Engineer: A phenylalanine on the target, a DUF1788 domain-containing protein from Bacillota, lies against aromatic side chains from our 66-residue minibinder.

The target sequence is: MKNINTRLQEMTNKLSSKELFESNGLGNEINFHVFDYDPEDEYVVREYLENYLLKRTKLNIKVFDIYDIIIDILKEKGFLEKCFEYEKKNGAKYLNTIISKTIGIGSRNDLIVKKIKNEVEPNQIIIITGIGKCYGIVRGHTILNNLHSVITNNPLIMFYPGSYNGQSFKLFNKLENDNYYRAFQFVGRK

The starting binder is: QEFEEEQEELRELMREQVEFLMNQGASKKSFKKQYEFSQKIKRVKPRIEREEERKEEEEERREERQ

The two are predicted to dock like this:
């Protein structure tokens, strides 16, 4: 098993390669990847992204934290305080349903998808973060699935606290087993 | 010294957040607590960034005097 620092160096090498922006020659292939990591490495991974990749390399990276996007949407609608009350009175399950409907997750008017589409620029590397913070609200495979038809010209790497083996996700190595076949494991564990 | 303490505060907040997220099955009011963790983390990061900017300005002044 490779340690996290070796895996982060390998990630940087792949992000820097000319092949990152290449399709598989089929013209409609999705260039989506998952960088999985053990939940205990969250600080190291986030520090590497924020203080090395974004500040000390010339890589053209755009970061979208899904949890932050959700919170921003709720604040813009004046709904955040109501969310606290709904959870207190009706529980987390009820609140998660209301948040999903308010955002329109999976609909033609999905506010997460719209925000990402409106902010992505040509030649950017897209990094998705915050999936662990979204537990109960939206799943990682749902985000990737909803972005497939919208993000067609950029490589996308989802940072995922847990496991992704090319066939299924497992959040925090123990939660939310989700089949998903349309992404690559960005950096192996071995 | 103060910069190193803020980095340790950030590391500990993130460790606590991960533990909280991994054990959400034991808590029925996770949205508010997760929001509170995220806000604490966001307060620490700007303090770290301002301290970095101050150190860079001090280094520039030292180089100008030399």
């Amino acid at each position: 098993m490779k340690n996290i620092n070796t895996r982060l160096q390998e990630m940087t090498n792949k992000l820097s390669s000319k092949e990152l922006f290449e399709s598989n020659g089929l013209g409609n292939e999705i260039n989506f990847h998952v960088f999985d990591y053990d939940p205990e490495d969250e600080y190291v991974v986030r520090e590497y992204l924020e203080n090395y990749l974004l500040k000390r390399t010339k890589l053209n990276i755009k970061v979208f934290d899904i949890y932050d996007i959700i919170i921003d949407i709720l604040k813009e609608k004046g709904f955040l305080e109501k969310c606290f009350e709904y959870e207190k009175k009706n529980g987390a399950k009820y609140l998660n349903t209301i948040i999903s409907k308010t955002i329109g997750i999976g609909s033609r008017n999905d506010l997460i998808v719209k925000k990402i589409k409106n902010e992505v620029e040509p030649n950017q590397i897209i990094i998705i973060t915050g999936i662990g913070k979204c537990y109960g609200i939206v799943r990682g495979h749902t985000i990737l699935n909803n972005l497939h038809s919208v993000i067609t010209n950029n490589p996308l790497i989802m940072f995922y606290p847990g496991s992704y083996n090319g066939q299924s996700f497992k959040l925090f190595n123990k939660l939310e087993n989700d089949n998903y076949y349309r992404a690559f494991q960005f950096v192996g564990r071995k | 010294q103060e910069f190193e303490e803020e980095q340790e505060e950030l590391r500990e907040l993130m460790r606590e957040q991960v533990e909280f997220l991994m054990n959400q099955g034991a808590s029925k009011k996770s949205f508010k607590k997760q929001y509170e963790f995220s806000q604490k983390i966001k307060r620490v990061k700007p303090r770290i960034e301002r301290e970095e900017e101050r150190k860079e300005e001090e280094e520039e002044r030292r180089e100008e005097r030399q």

How do they fit together?

Analyst: That residue is target F84, part of a hydrophobic patch that holds F31 and Y35 from the binder's second helix. The first helix runs across target Y43, P39 and F172. Every structure here, and every gain, loss or lack of change, is computed rather than measured.

Engineer: What happens with M14F+Q17N+F31W+K42E?

Analyst: Computed binding stays about level, so the start remains the baseline. Binder F14 keeps methionine's contacts with target E42, Y43 and R46. Binder N17 loses target K133, and reversing the charge at binder position 42 removes a salt bridge to target D68. The larger W31 gives up target L74, L80, C83 and F84, but reaches Y67 and I137 and hydrogen-bonds to N96. Gains may offset losses.

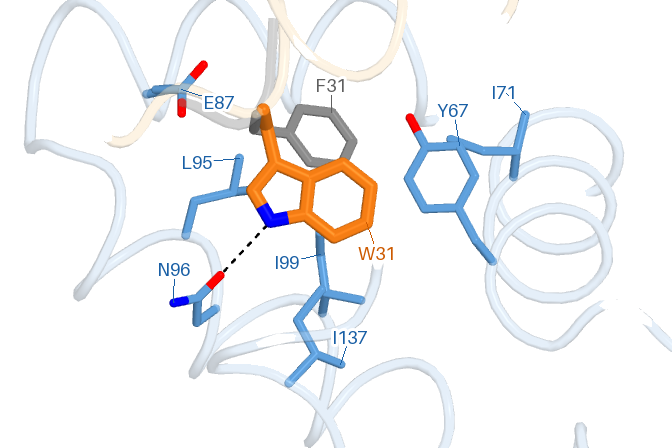
F31W with target Y67, I71, L95, N96 and I137, showing the old side chain in gray, the new in orange and target residues in blue. These views use one predicted model apiece and draw its polar contacts as dashes; the text counts only contacts that most of the models share.

Engineer: And M22I+K32R?

Analyst: There is little change in computed binding, and neither is kept. In the first helix, I22 still lies against target P39, F172 and K174, though without the backbone hydrogen bond to K174. In the second, R32 is long and positive like lysine, and preserves the contacts with target F84 and E87.

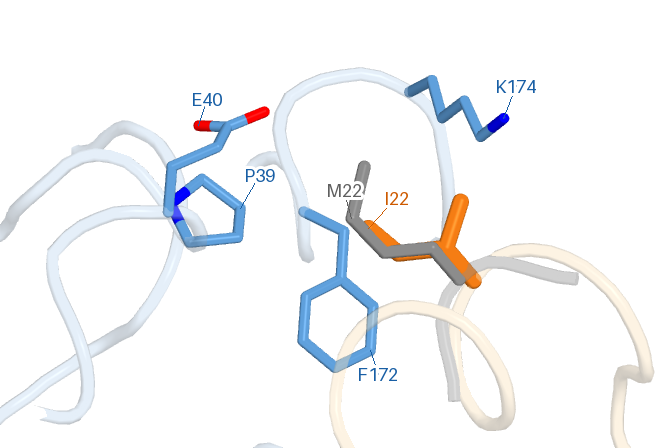
M22I beside target P39, E40, F172 and K174.

Engineer: What about L10Q+R11F+F31E+Y35A?

Analyst: Computed binding goes down sharply, and the baseline stands. The binder cannot be placed reliably, so only the old contacts guide us. Binder L10 and R11 normally rest on target Y43, while F31 and Y35 cover target I71, L80 and F84. Replacing those rings with a charge and a methyl group probably suits that oily surface poorly.

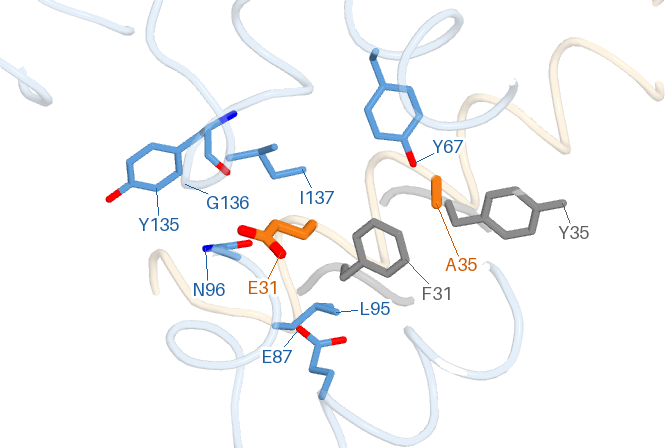
F31E+Y35A laid onto the earlier pose, with target Y67, E87, L95, N96 and I137.

Engineer: How does M14I+M22Q+A26G+Q34L fare?

Analyst: Computed binding goes up, and this design becomes the baseline. Binder I14, Q22 and L34 keep their predecessors' partners, and loop position 26 still has no steady contact. Binder Q17 trades target K133 for a hydrogen bond to R46, and binder K45 no longer sits close to that like-charged arginine. Leucine at 34 may better suit the ring of target Y67 and the hydrocarbon stem of K133, but no single mutation can take the credit.

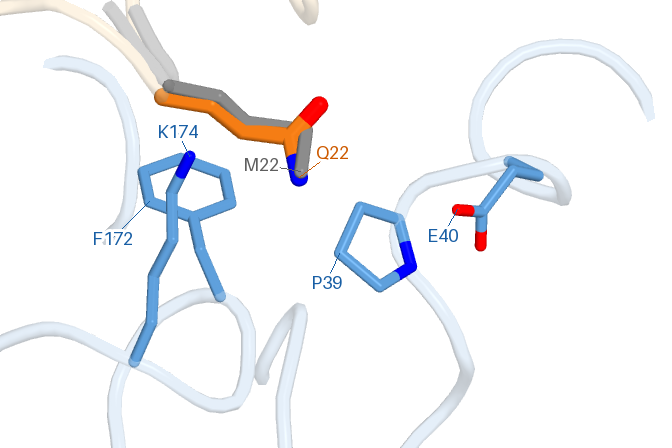
M22Q with target P39, E40, F172 and K174.

Engineer: From that baseline, what does N23S+K29G+I41L+E49R do?

Analyst: It sends computed binding down and is dropped. The original residues only graze the target. Binder R49 now puts a positive charge near target K55, S23 loses a faint contact with target K174, and binder L21 slips off target G132. Repulsion or a looser loop at G29 could contribute.

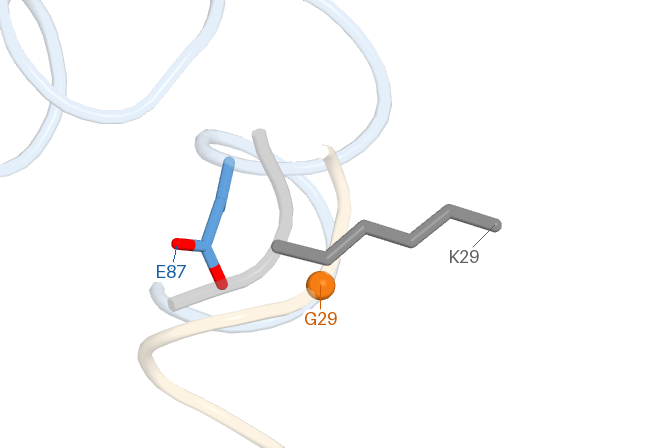
K29G near target E87.

Engineer: What comes of R11E+V18M?

Analyst: Computed binding holds steady, as does the baseline. In the first helix, E11 still rests on target Y43 despite its reversed charge. Binder M18 keeps target P39 and E42 and extends to P161 and F172, with no evident benefit from the added reach.

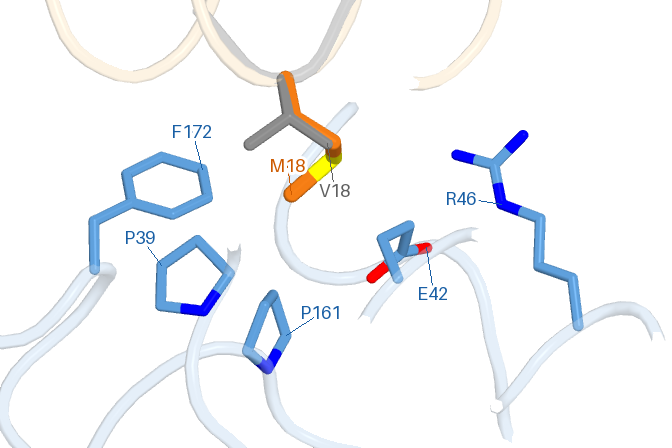
V18M among target P39, E42, R46, P161 and F172.

Engineer: And S38N+E52R, in the second helix?

Analyst: Computed binding is much the same, so neither carries forward. Where serine only brushes the surface, binder N38 meets target Y67 and hydrogen-bonds to D68 and K133. Binder R52 gains a salt bridge to target E47 and a hydrogen bond to N51. These polar bonds may only repay the cost of displacing water.

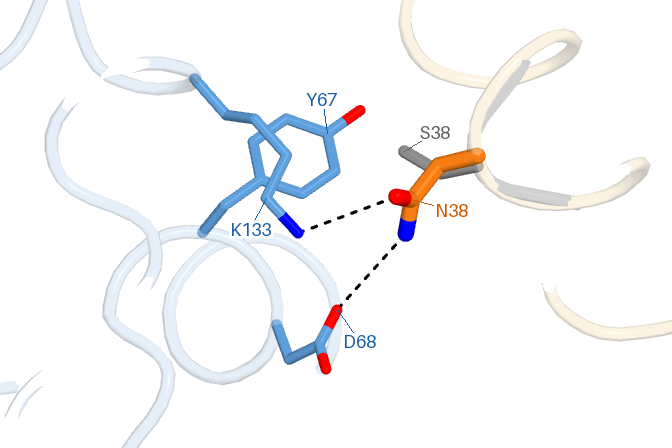
S38N with target Y67, D68 and K133.

Engineer: What is the result of R11S+Q24L+Y35A+I41S?

Analyst: Computed binding goes far down, with no dependable bound structure, and the design is discarded. In the baseline, binder R11 contacts target Y43, Q24 contacts target Y135, and I41 skims target R46. Y35A recurs from the earlier large drop, which casts suspicion on losing the ring that lies against target I71, K75, L80 and F84.

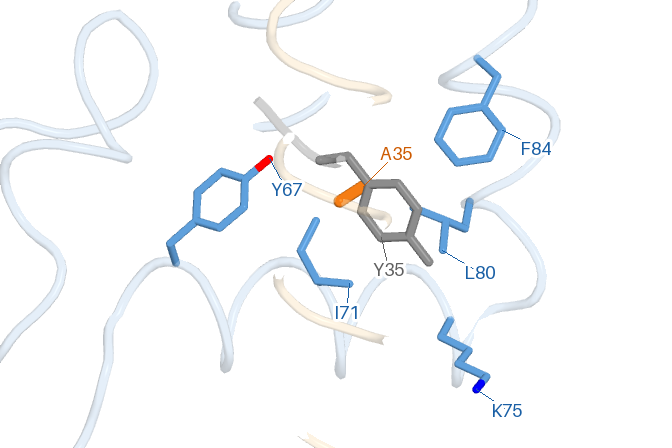
Y35A with target Y67, I71, K75, L80 and F84.

Engineer: How about K45Y+E52Y?

Analyst: The effect on computed binding is neutral, leaving the baseline in place. Binder Y45 gives up lysine's salt bridge to target E50 and only grazes R46 and E47, while binder Y52 finds no steady partner. That bridge appears dispensable.

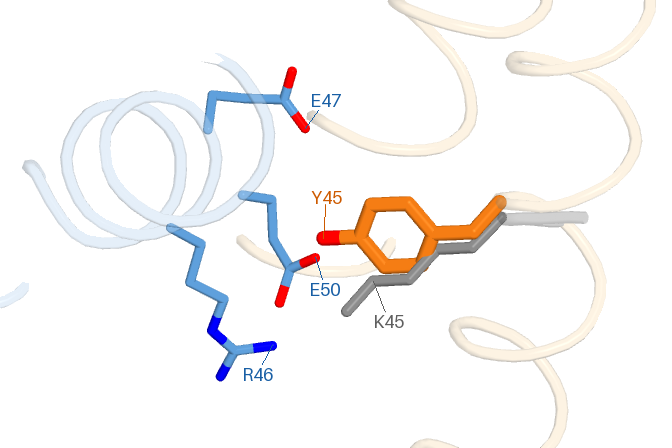
K45Y near target R46, E47 and E50.

Engineer: What does Q22M+K32Q give?

Analyst: About the same computed binding, so the baseline keeps Q22 and K32. Restoring methionine preserves the packing but loses the backbone hydrogen bond to target K174. Binder Q32 retains target F84 and the backbone bond to E87, suggesting that this position needs no positive charge.

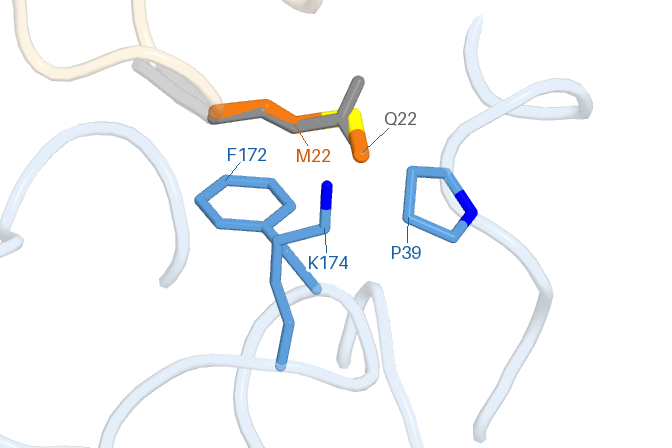
Q22M beside target P39, F172 and K174.

Engineer: And Q22S+Q24K?

Analyst: Computed binding hardly moves, and neither is adopted. The short binder S22 loses its packing against target P39 and K174 but keeps F172 and the backbone bond. In the binder's loop, K24 leaves target Y135 and just reaches L175. This edge seems tolerant.

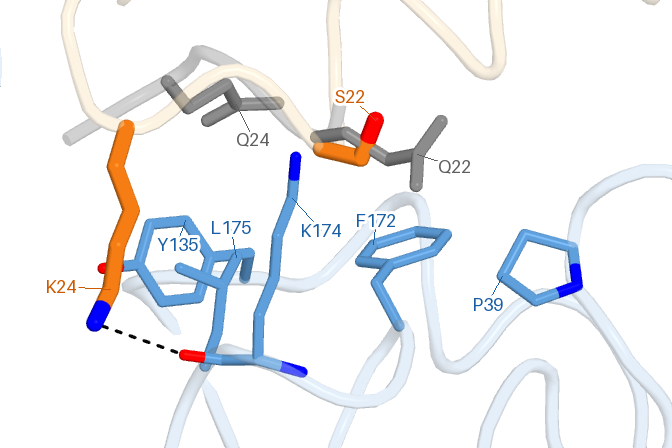
Q22S+Q24K with target P39, Y135, F172, K174 and L175.

Engineer: What follows from Q7K+K29V?

Analyst: No real shift in computed binding, and no new baseline. Binder K7 loses glutamine's hydrogen bond to target Y43. Loop residue V29 lightly touches target E87, A92 and N96, while neighbouring binder S30 gains a hydrogen bond to E87. These small changes may cancel.

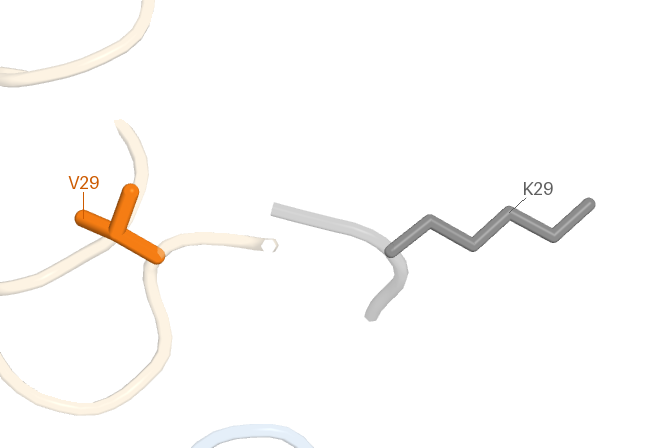
K29V with the old binder laid onto the new pose and no target residue near enough to draw.

Engineer: How does Q7R+Q17E compare?

Analyst: It roughly matches the baseline in computed binding and is set aside. Binder R7 swaps the hydrogen bond to target Y43 for a salt bridge to E47. Binder E17 turns the hydrogen bond with target R46 into a salt bridge. Exchanging one polar link for another apparently adds little.

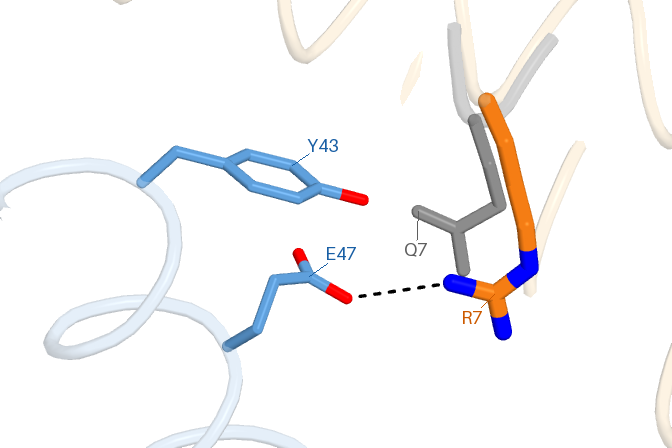
Q7R with target Y43 and E47.

Engineer: What about combining R11E+V18M+S38N+K45A?

Analyst: Computed binding is essentially unchanged, and the baseline stays. Binder E11 holds target Y43, while binder M18 and N38 repeat their extra contacts. Binder A45 cannot bridge to target E50. Because losing that bridge is also tolerated with tyrosine, it probably hides no large gain here.

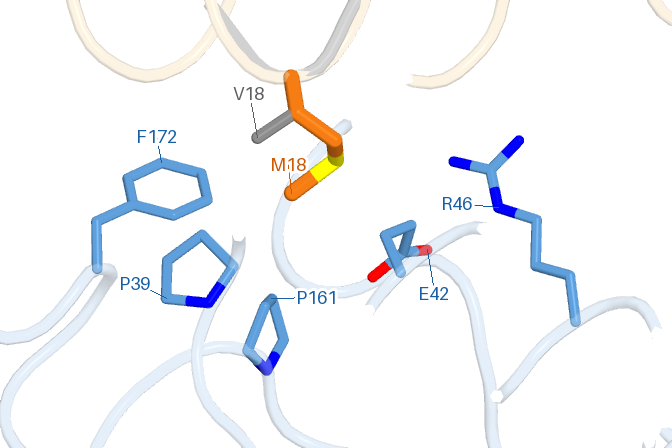
V18M beside target P39, E42, R46, P161 and F172.

Engineer: And L10V+L21V+F31L+Y35E?

Analyst: Computed binding goes down steeply, no trustworthy pose emerges, and nothing is kept. The valines shorten binder side chains that normally reach target Y43 and the G132, K133 and F172 surface. Both rings also vanish from the hydrophobic patch, where a charged binder E35 would probably be costly to bury.

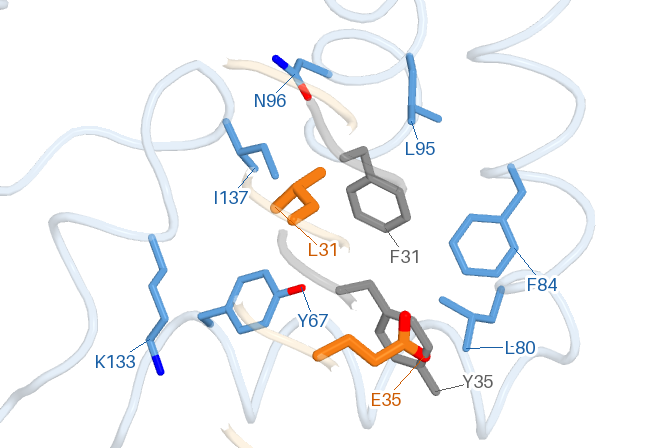
F31L+Y35E laid onto the earlier pose, with target Y67, L80, F84, L95 and I137.

Engineer: What happens with Y35D+E49L?

Analyst: Down goes computed binding, by a wide margin, so the baseline remains. The binding geometry becomes uncertain. Since binder E49 only brushes target K55 in the baseline, the likelier cause is replacing the well-packed Y35 with a short, charged aspartate. No design changes Y35 alone, but every one that replaces it drops heavily.

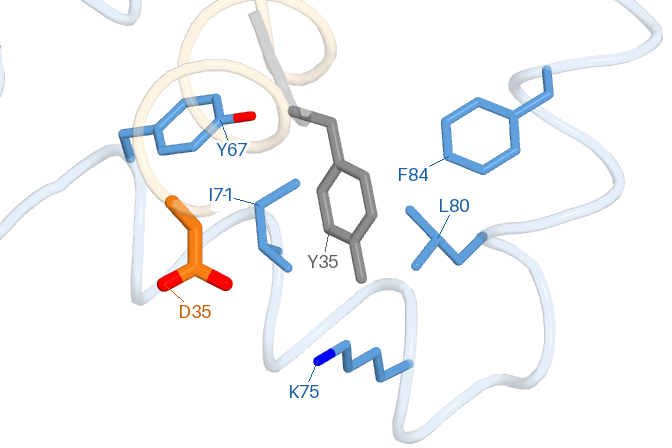
Y35D laid onto the earlier pose, with target Y67, I71, K75, L80 and F84.

Engineer: How does L10G+Q17R+V18G+L34Y turn out?

Analyst: Computed binding goes down a long way, and the design is dropped. Binder G10 loses target Y43, G18 scarcely reaches target P39 and E42, and both glycines may destabilize the first helix. Binder R17 brings a like charge up to target R46. Although binder Y34 keeps leucine's partners, binder L21 loses target G132, F31 loses target L74, and Y35 loses its backbone bond to target Y67. The blame cannot be apportioned.

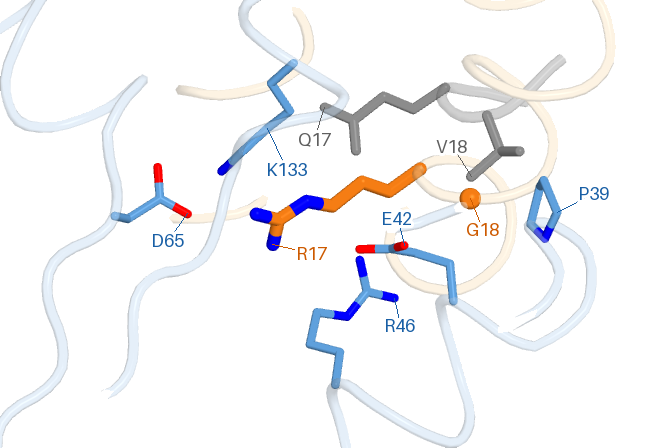
Q17R+V18G with target P39, E42, R46, D65 and K133.

Engineer: What does P46A+E52R do?

Analyst: Computed binding goes up, and both mutations join the baseline. The contacts at these positions do not explain it: binder position 46 has no steady partner before or after, and R52 sits near the like-charged target K55. Proline disrupts helices, so alanine may steady the second helix. The neutral result for E52R alongside S38N fits that reading, but P46A never appears alone.

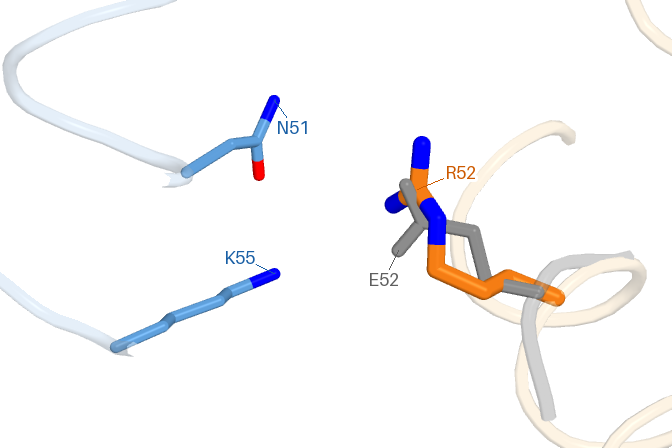
E52R near target N51 and K55.

Engineer: Which design is best overall?

Analyst: This last one, carrying M14I+M22Q+A26G+Q34L+P46A+E52R. Its computed binding is far above the start, and its interface is predicted with confidence.

Its sequence is: QEFEEEQEELRELIREQVEFLQNQGGSKKSFKKLYEFSQKIKRVKARIERERERKEEEEERREERQ

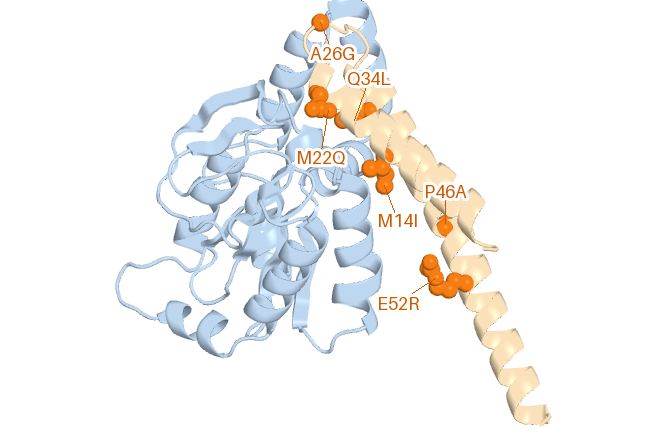
The whole final complex, with the target pale blue, the binder pale orange and side chains that differ from the start as orange spheres.

Engineer: So what does this target want from a binder?

Analyst: The predictions favor aromatic side chains at binder positions 31 and 35, covering the hydrophobic patch around target I71, L80 and F84. The case is strongest for Y35, while position 31 accepts tryptophan in one combination. Beside them, binder L34 lies on target Y67 and K133. Along the first helix, they favor nonpolar side chains at 10, 14, 18 and 21, spanning target Y43, P39 and F172. A second helix without proline may help too.

Binder positions 7, 11, 22, 32 and 45 tolerate variety, and extra polar bonds bring no clear predicted gain. Judging from combined mutations, the things to avoid are small or acidic residues at 35, a charge at 31, glycine at 10 and 18, and possibly arginine at 17 or 49, facing target R46 and K55.